# Side-chain replacements in a minibinder against a sugar 3,4-ketoisomerase

An arginine, long and positively charged, stands on a β-strand of the target, a sugar 3,4-ketoisomerase from Methylobacterium. In the starting model, a 65-residue minibinder pairs its second strand with this strand and lays its first helix over the neighbouring hydrophobic surface. All structures here are computed, and every statement about binding is a prediction drawn from them rather than a measurement.

Target sequence: MEAMRGAALLGPNVNVDPRGRLVAFEAFDNLPFVPQRVFVMEVDDATVTRGGHANSCDEVIVALRGAATIALDNGEETATVRLNGDHAPLWISAGILIRLENFEAGTLLLVCASERYGDTRHYAQPQKALITGEAAIGGRDR

Starting binder: MSLFEVMLEVAEIMVRARNAESDEELDENIDALEDVARENPDFDIDIDVEMKGDRLDIEVEGEPR

Predicted structure:
Amino acid sequence: MEAMRGAALLGPNVNVDPRGRLVAFEAFDNLPFVPQRVFVMEVDDATVTRGGHANSCDEVIVALRGAATIALDNGEETATVRLNGDHAPLWISAGILIRLENFEAGTLLLVCASERYGDTRHYAQPQKALITGEAAIGGRDR
Amino acid sequence: MSLFEVMLEVAEIMVRARNAESDEELDENIDALEDVARENPDFDIDIDVEMKGDRLDIEVEGEPR
Repeated sequence: MEAMRGAALLGPNVNVDPRGRLVAFEAFDNLPFVPQRVFVMEVDDATVTRGGHANSCDEVIVALRGAATIALDNGEETATVRLNGDHAPLWISAGILIRLENFEAGTLLLVCASERYGDTRHYAQPQKALITGEAAIGGRDR
Repeated sequence: MSLFEVMLEVAEIMVRARNAESDEELDENIDALEDVARENPDFDIDIDVEMKGDRLDIEVEGEPR
């Protein structure tokens, strides 16, 4: 489901079994790039905000536990997406300004990025020239 | 194993660490994170454990070496 030009919820949702074990479901078939960086973070303080920048790389974000709001700005419009217990992955094109906010306490996010940390540029404003309307297969657009 | 598969295992361990009912169980899960990093030398896996007040925050990041 498209949230805006440059960001969309992917399907199928990631499966998590009742004991909290993560069961990756079609992850390779639906991840639009080969990850060059993956991080997992836990947010216990619900007052925290993260992000506030646009990246030179694509990202996919999934809430494995808890919930968070992803605020998006592509330079033409803004939108918000709530990531929660249905574990829908959110693809975000390079160039989208994002902010993560309104966390439930104890939220666990998994983030995949299409570039290594050292190769990634950060911008204070949306970068319309970097934004694509469709998820791309890895390695494109530096 | 791919980086994605390794980091999924990391995420499972972090879920168990949050649900730990004792300091010993928590320590076992922190050790398990370190084991994953050691067992997967093709990847640079950084484990950041920080006490924020009375909370323990864990973040783990992986990249190819």

Each mutant is built from and compared with the parent, meaning the best design so far.

## 1. L8R

We begin with L8R, which leaves predicted binding essentially unchanged. In the binder's first helix, Leu8 rests against the target's Leu22, whereas the arginine lies against Phe25. Its long aliphatic stem may stand in for leucine. Two salt bridges disappear elsewhere, from binder Glu12 to target Arg21 and from binder Arg55 to target Asp45, with no evident net cost. The parent is retained.

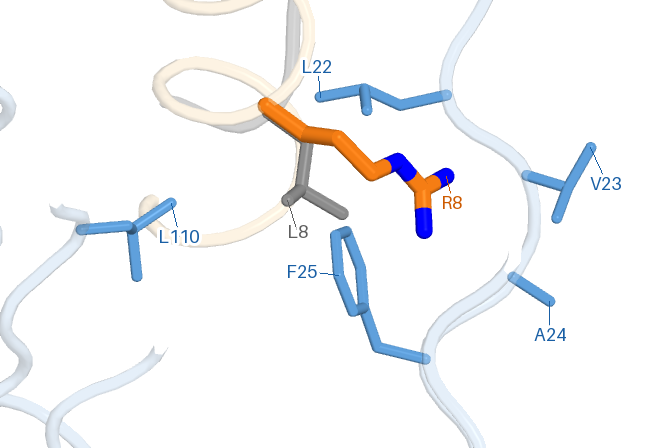
L8R beside the target's Leu22, Phe25 and Leu110, with the old side chain gray, the new one orange and target residues blue. Here and below, any dashes link polar atoms that lie close in one sampled model; the text follows the consensus of the predictions, so the two can differ.

## 2. E59Y

The E59Y mutant appears to have a higher computed affinity than the parent. Glu59, on the binder's second strand, contacts the target's Met41 and forms a salt bridge with Arg50. Tyrosine gives up that bridge but keeps Met41, adds Phe39 and hydrogen-bonds to Arg37. A ring with a polar tip plausibly suits a surface where hydrophobic side chains adjoin an arginine. This mutant becomes the parent.

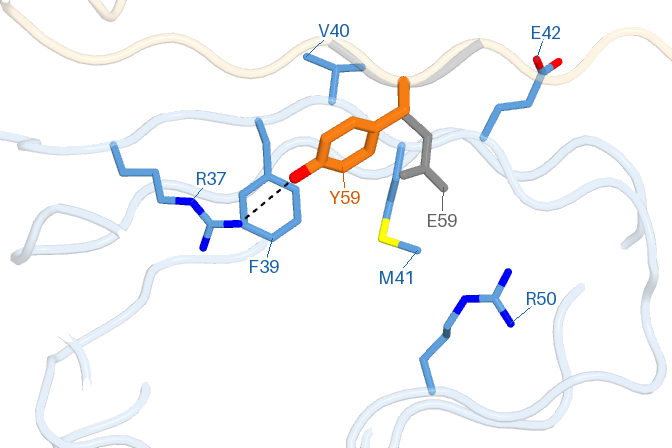
E59Y with the target's Arg37, Phe39, Met41 and Arg50.

## 3. L3Q+R55H

For L3Q+R55H, predicted binding moves sharply downward. In the parent, the binder's helical Leu3 sits against target Val38, and Arg55 on the second strand pairs with target Asp44. The mutant cannot be placed on the target with confidence, so its contacts are unknown. Either a polar amide at a hydrophobic contact or the loss of a charge pair could be responsible, and both replacements are discarded.

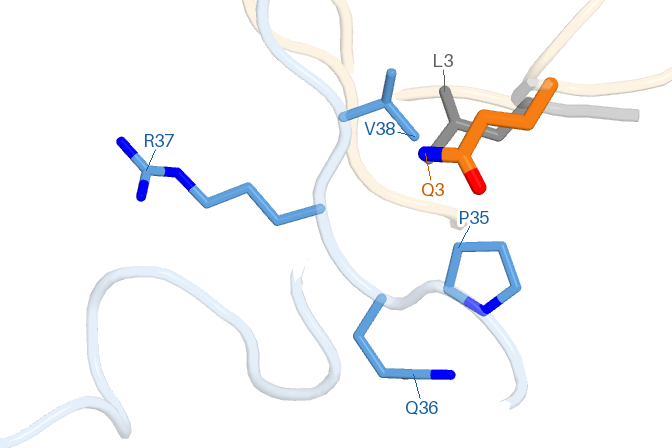
L3Q near the target's Pro35, Gln36, Arg37 and Val38.

## 4. E61R+E63R

Consider next E61R+E63R, which is predicted to impair binding severely. Both binder glutamates lie against the target's Arg37. Glu61 forms a salt bridge with it and touches Phe39, while Glu63 reaches Arg116 and hydrogen-bonds to the backbone of Tyr117. No reliable complex emerges for the mutant. Repulsion from the target's arginines is a likely cause, although the two replacements cannot be separated. The parent stands.

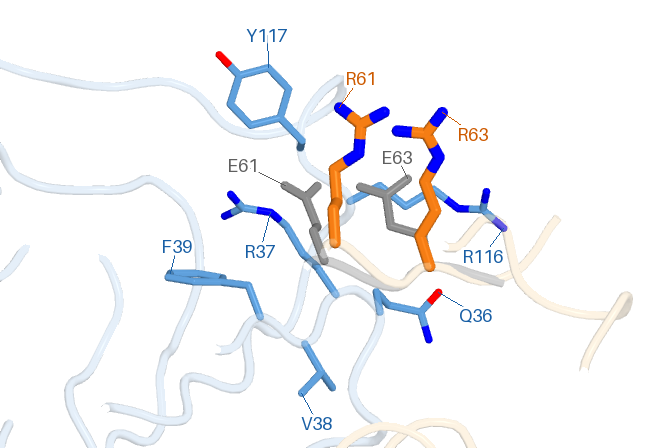
E61R+E63R laid onto the earlier design's pose, with the target's Arg37, Phe39, Arg116 and Tyr117.

## 5. F4L+K52R

Relative to the parent, F4L+K52R seems to gain modelled affinity. The binder's Phe4 contacts the target's Phe25, Phe28, Leu110 and Cys112, and the smaller leucine keeps only Phe28. Position 52, on the binder's first strand, has no persistent target contact as either lysine or arginine. The contacts therefore do not explain the gain, though leucine may let the helix settle more comfortably. Both replacements are carried forward.

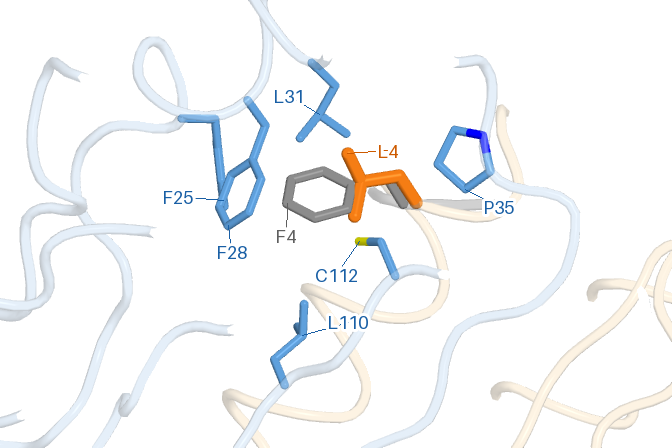
F4L among the target's Phe25, Phe28, Leu110 and Cys112.

## 6. E63D

With E63D, the direction of predicted binding is downward. Aspartate preserves the charge of the binder's Glu63 but only grazes the target's Gln36, Arg37 and Tyr117. The contact with Arg116 and the hydrogen bond to the Tyr117 backbone are gone, suggesting that a side chain one methylene shorter cannot reach. Glutamate is kept.

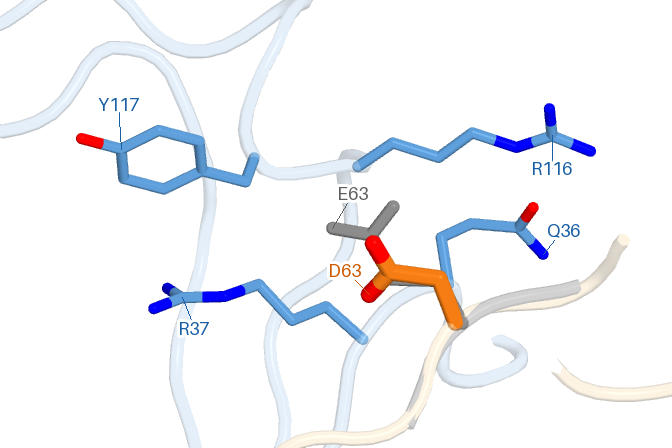
E63D with the target's Gln36, Arg37, Arg116 and Tyr117.

## 7. E61D

We turn to E61D, which makes no appreciable difference to predicted binding. Like the binder's Glu61, the aspartate lies against the target's Arg37 and Phe39 and forms a salt bridge with Arg37. Its partner is apparently close enough for either acid, so the shortening that is costly at position 63 is tolerated here. The parent is unchanged.

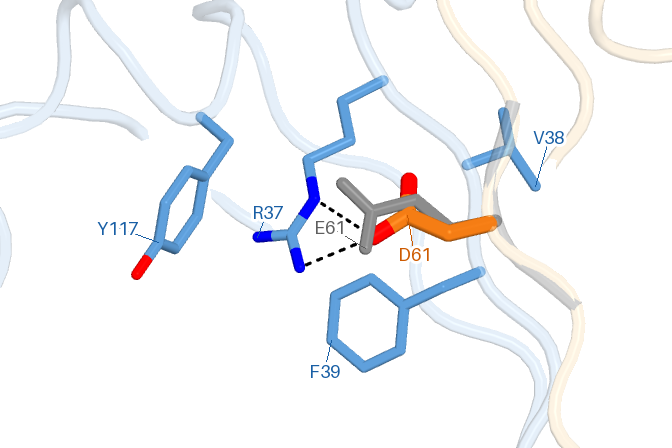
E61D beside the target's Arg37 and Phe39.

## 8. L8I

The L8I mutant's computed affinity looks much the same as the parent's. In this background, the binder's Leu8 contacts the target's Phe25, Phe28 and Leu110. Isoleucine keeps both phenylalanines and trades Leu110 for Leu22. Taken with L8R, this suggests that the patch accepts aliphatic carbon in several shapes. Leucine remains.

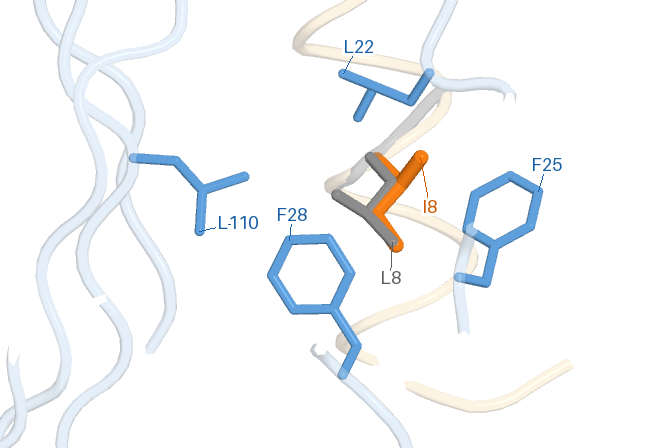
L8I against the target's Leu22, Phe25, Phe28 and Leu110.

## 9. V15I

For V15I, predicted binding shifts upward. Val15, further along the binder's first helix, only skims the target's Gly20, Arg65 and Leu108. Isoleucine settles against Gly20 and Leu108, and binder Glu12 regains contact with target Arg21. The extra carbon probably fills a small gap beside the glycine, which has no side chain to occupy it. This mutant is the new parent.

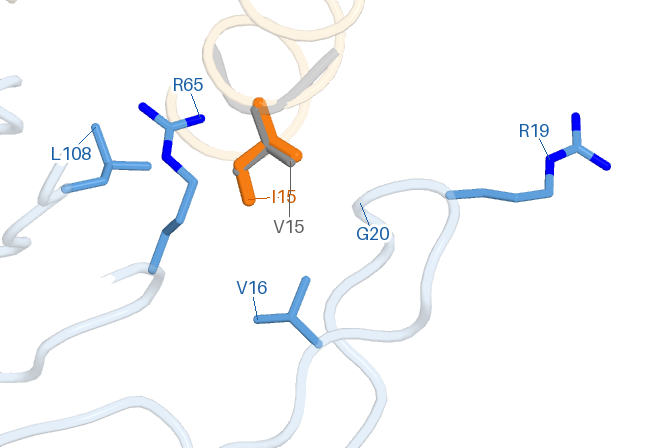
V15I near the target's Gly20, Arg65 and Leu108.

## 10. Y59T

Next comes Y59T, which is predicted to weaken binding. Threonine at this binder position still touches the target's Met41, but loses tyrosine's contact with Phe39 and its hydrogen bond to Arg37. Although threonine favors β-strands and also carries a hydroxyl, it seems too short to span these partners. Tyrosine is retained.

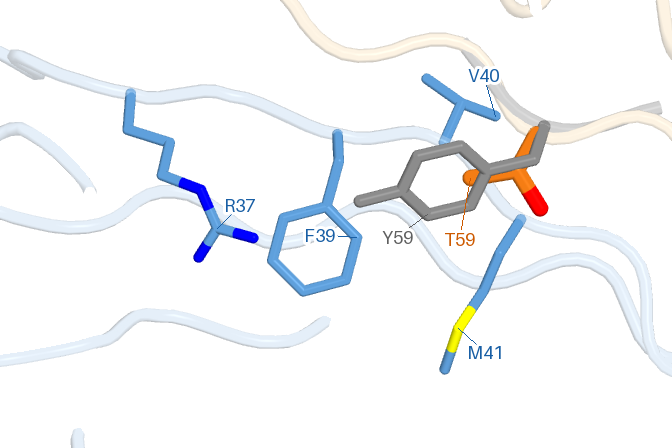
Y59T with the target's Arg37, Phe39 and Met41.

## 11. L3S

The modelled affinity of L3S appears far lower than the parent's. The binder's Leu3 covers the target's Arg37 and Val38, and with serine no dependable binding arrangement is found. A small polar side chain presumably leaves this hydrophobic contact unfilled. The result makes L3Q a plausible contributor to the earlier loss with L3Q+R55H, without clearing R55H. Leucine stays.

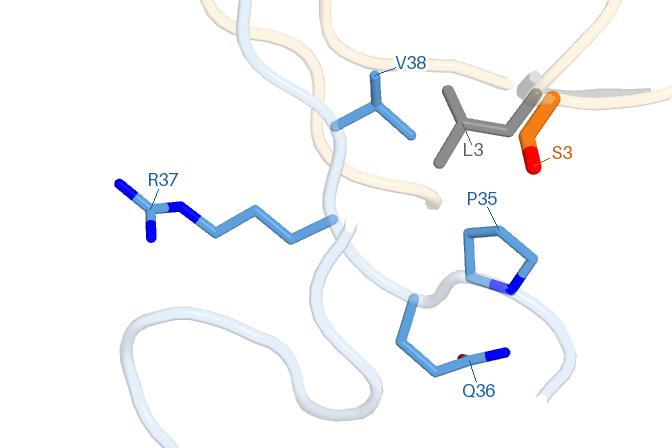
L3S laid onto the earlier design's pose, near the target's Arg37 and Val38.

## 12. E63L

With E63L, predicted binding turns steeply downward. Leucine still rests on the target's Arg37, but loses the Arg116 contact and cannot accept the hydrogen bond from the Tyr117 backbone. Further along the strand, the backbone hydrogen bond between binder Ile58 and target Glu42 also disappears. Alongside E63D, this implies that the position needs both reach and a polar, preferably acidic, tip. The mutant is set aside.

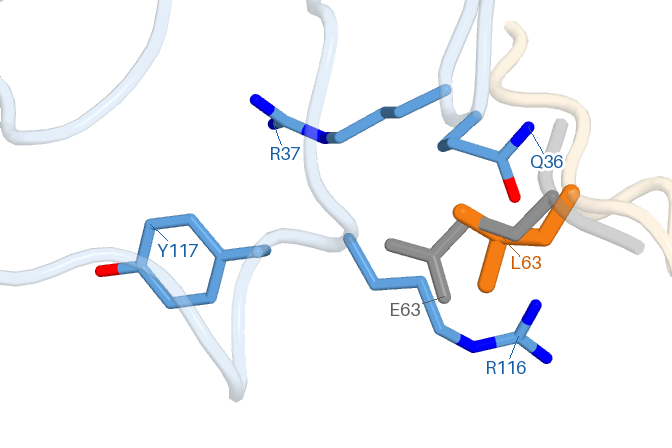
E63L with the target's Arg37, Arg116 and Tyr117.

## 13. R52K

Consider now R52K, which has no clear effect on predicted binding. The binder's Arg52 makes no lasting target contact, and the restored lysine merely comes near the like-charged Arg50 of the target. Since reversing K52R costs nothing evident, F4L is the likely source of the gain in F4L+K52R. The parent keeps arginine.

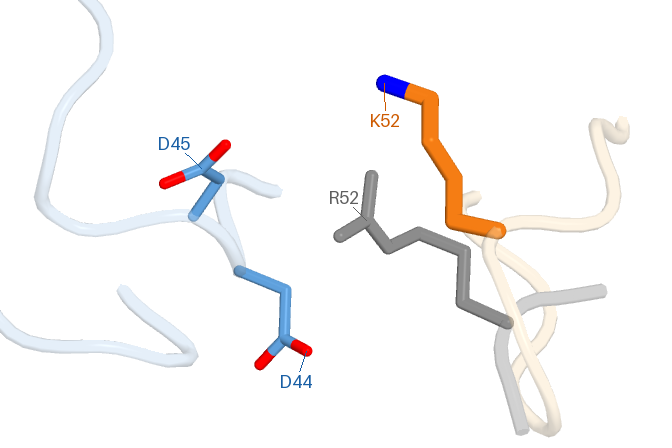
R52K with the target's Asp44 and Asp45.

## 14. R52W

R52W seemingly matches the parent in computed affinity. Tryptophan removes the charge and adds a large ring to the binder's first strand, yet engages the target no more steadily than arginine. Bulk presumably offers little without a surface to rest on, and the replacement is not adopted.

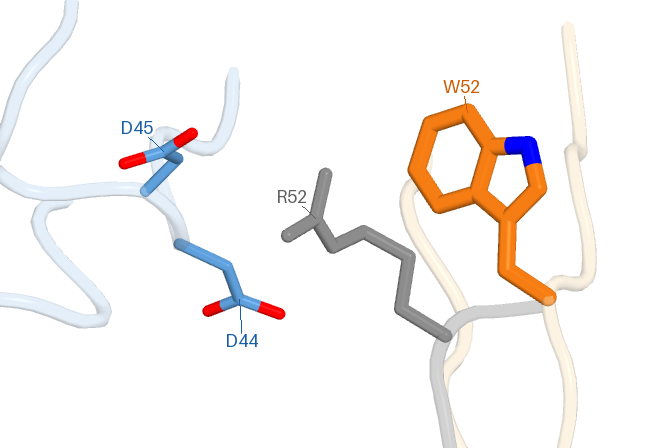
R52W with the target's Asp44 and Asp45.

## 15. R52H

For R52H, predicted binding moves in neither direction. The smaller, largely neutral histidine likewise finds no consistent partner on the target, which fits the view that binder position 52 lies outside the working interface. Arginine remains.

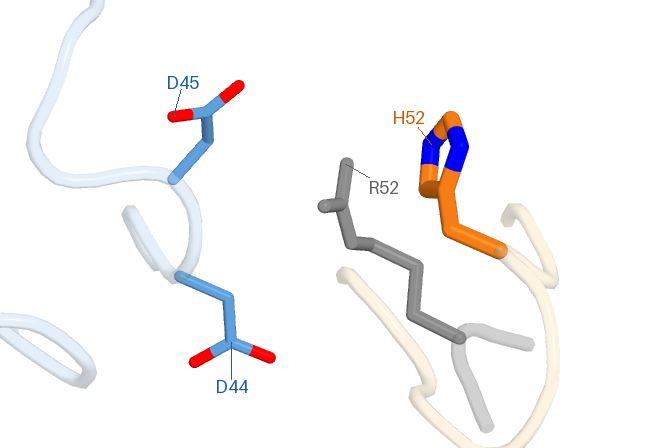
R52H with the target's Asp44 and Asp45.

## 16. L4Y

We come to L4Y, which is predicted to reduce binding. Tyrosine contacts the target's Phe28 just as the binder's Leu4 does, and binder Arg18 gains a contact with target Glu42, so the contacts give no direct explanation. Because phenylalanine also appears inferior here, an aromatic ring may be too bulky or rigid for the site. The parent is retained.

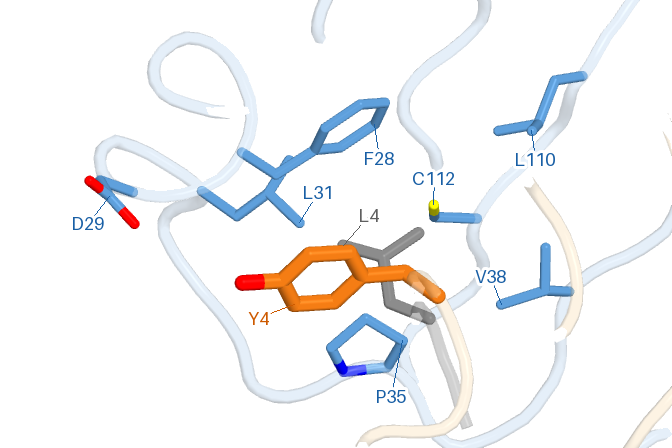
L4Y near the target's Phe28, Leu31, Pro35 and Cys112.

## The resulting design and what the target favors

The best design overall is the V15I mutant, which carries F4L+V15I+K52R+E59Y relative to the start. It is predicted to bind far better than the starting binder, with a confidently modelled interface.

Final binder: MSLLEVMLEVAEIMIRARNAESDEELDENIDALEDVARENPDFDIDIDVEMRGDRLDIYVEGEPR

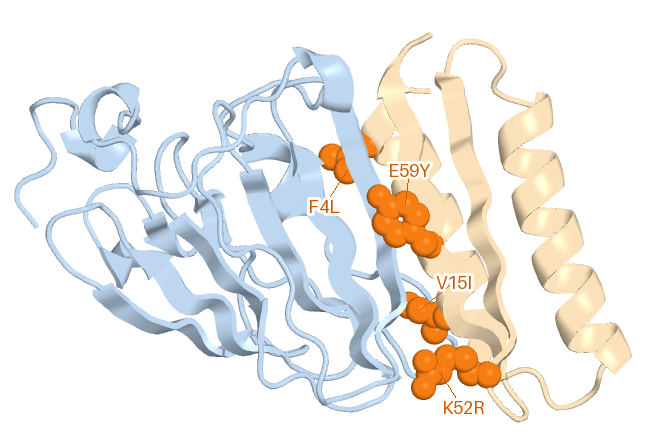
The whole final complex, with the target pale blue, the binder pale orange and the side chains that differ from the start shown as orange spheres.

The predictions favor a binder that extends the target's β-sheet, with Ile58, Val60 and Gly62 hydrogen-bonding through the backbone to the target's Glu42, Val40 and Val38. Side chains on this binder strand gather around target Arg37. Position 59 is best served by tyrosine, which spans Arg37, Phe39 and Met41. Position 61 accepts either acid, whereas position 63 favors glutamate, long enough to reach Arg116 and the Tyr117 backbone.

On the binder's helix, the models prefer aliphatic side chains of the right size: leucine at 3 over the target's Arg37 and Val38, leucine at 4 against Phe28, and isoleucine at 15 against Gly20 and Leu108. Binder Met7, Ala11 and Met14 complete this face but are untested. Position 8 is permissive, and position 52 is indifferent to every residue tried.

The predictions argue against a small polar residue at binder position 3, aromatic rings at 4, a short side chain at 59, a shortened or hydrophobic one at 63, and paired positive charges at 61 and 63 facing the target's arginines.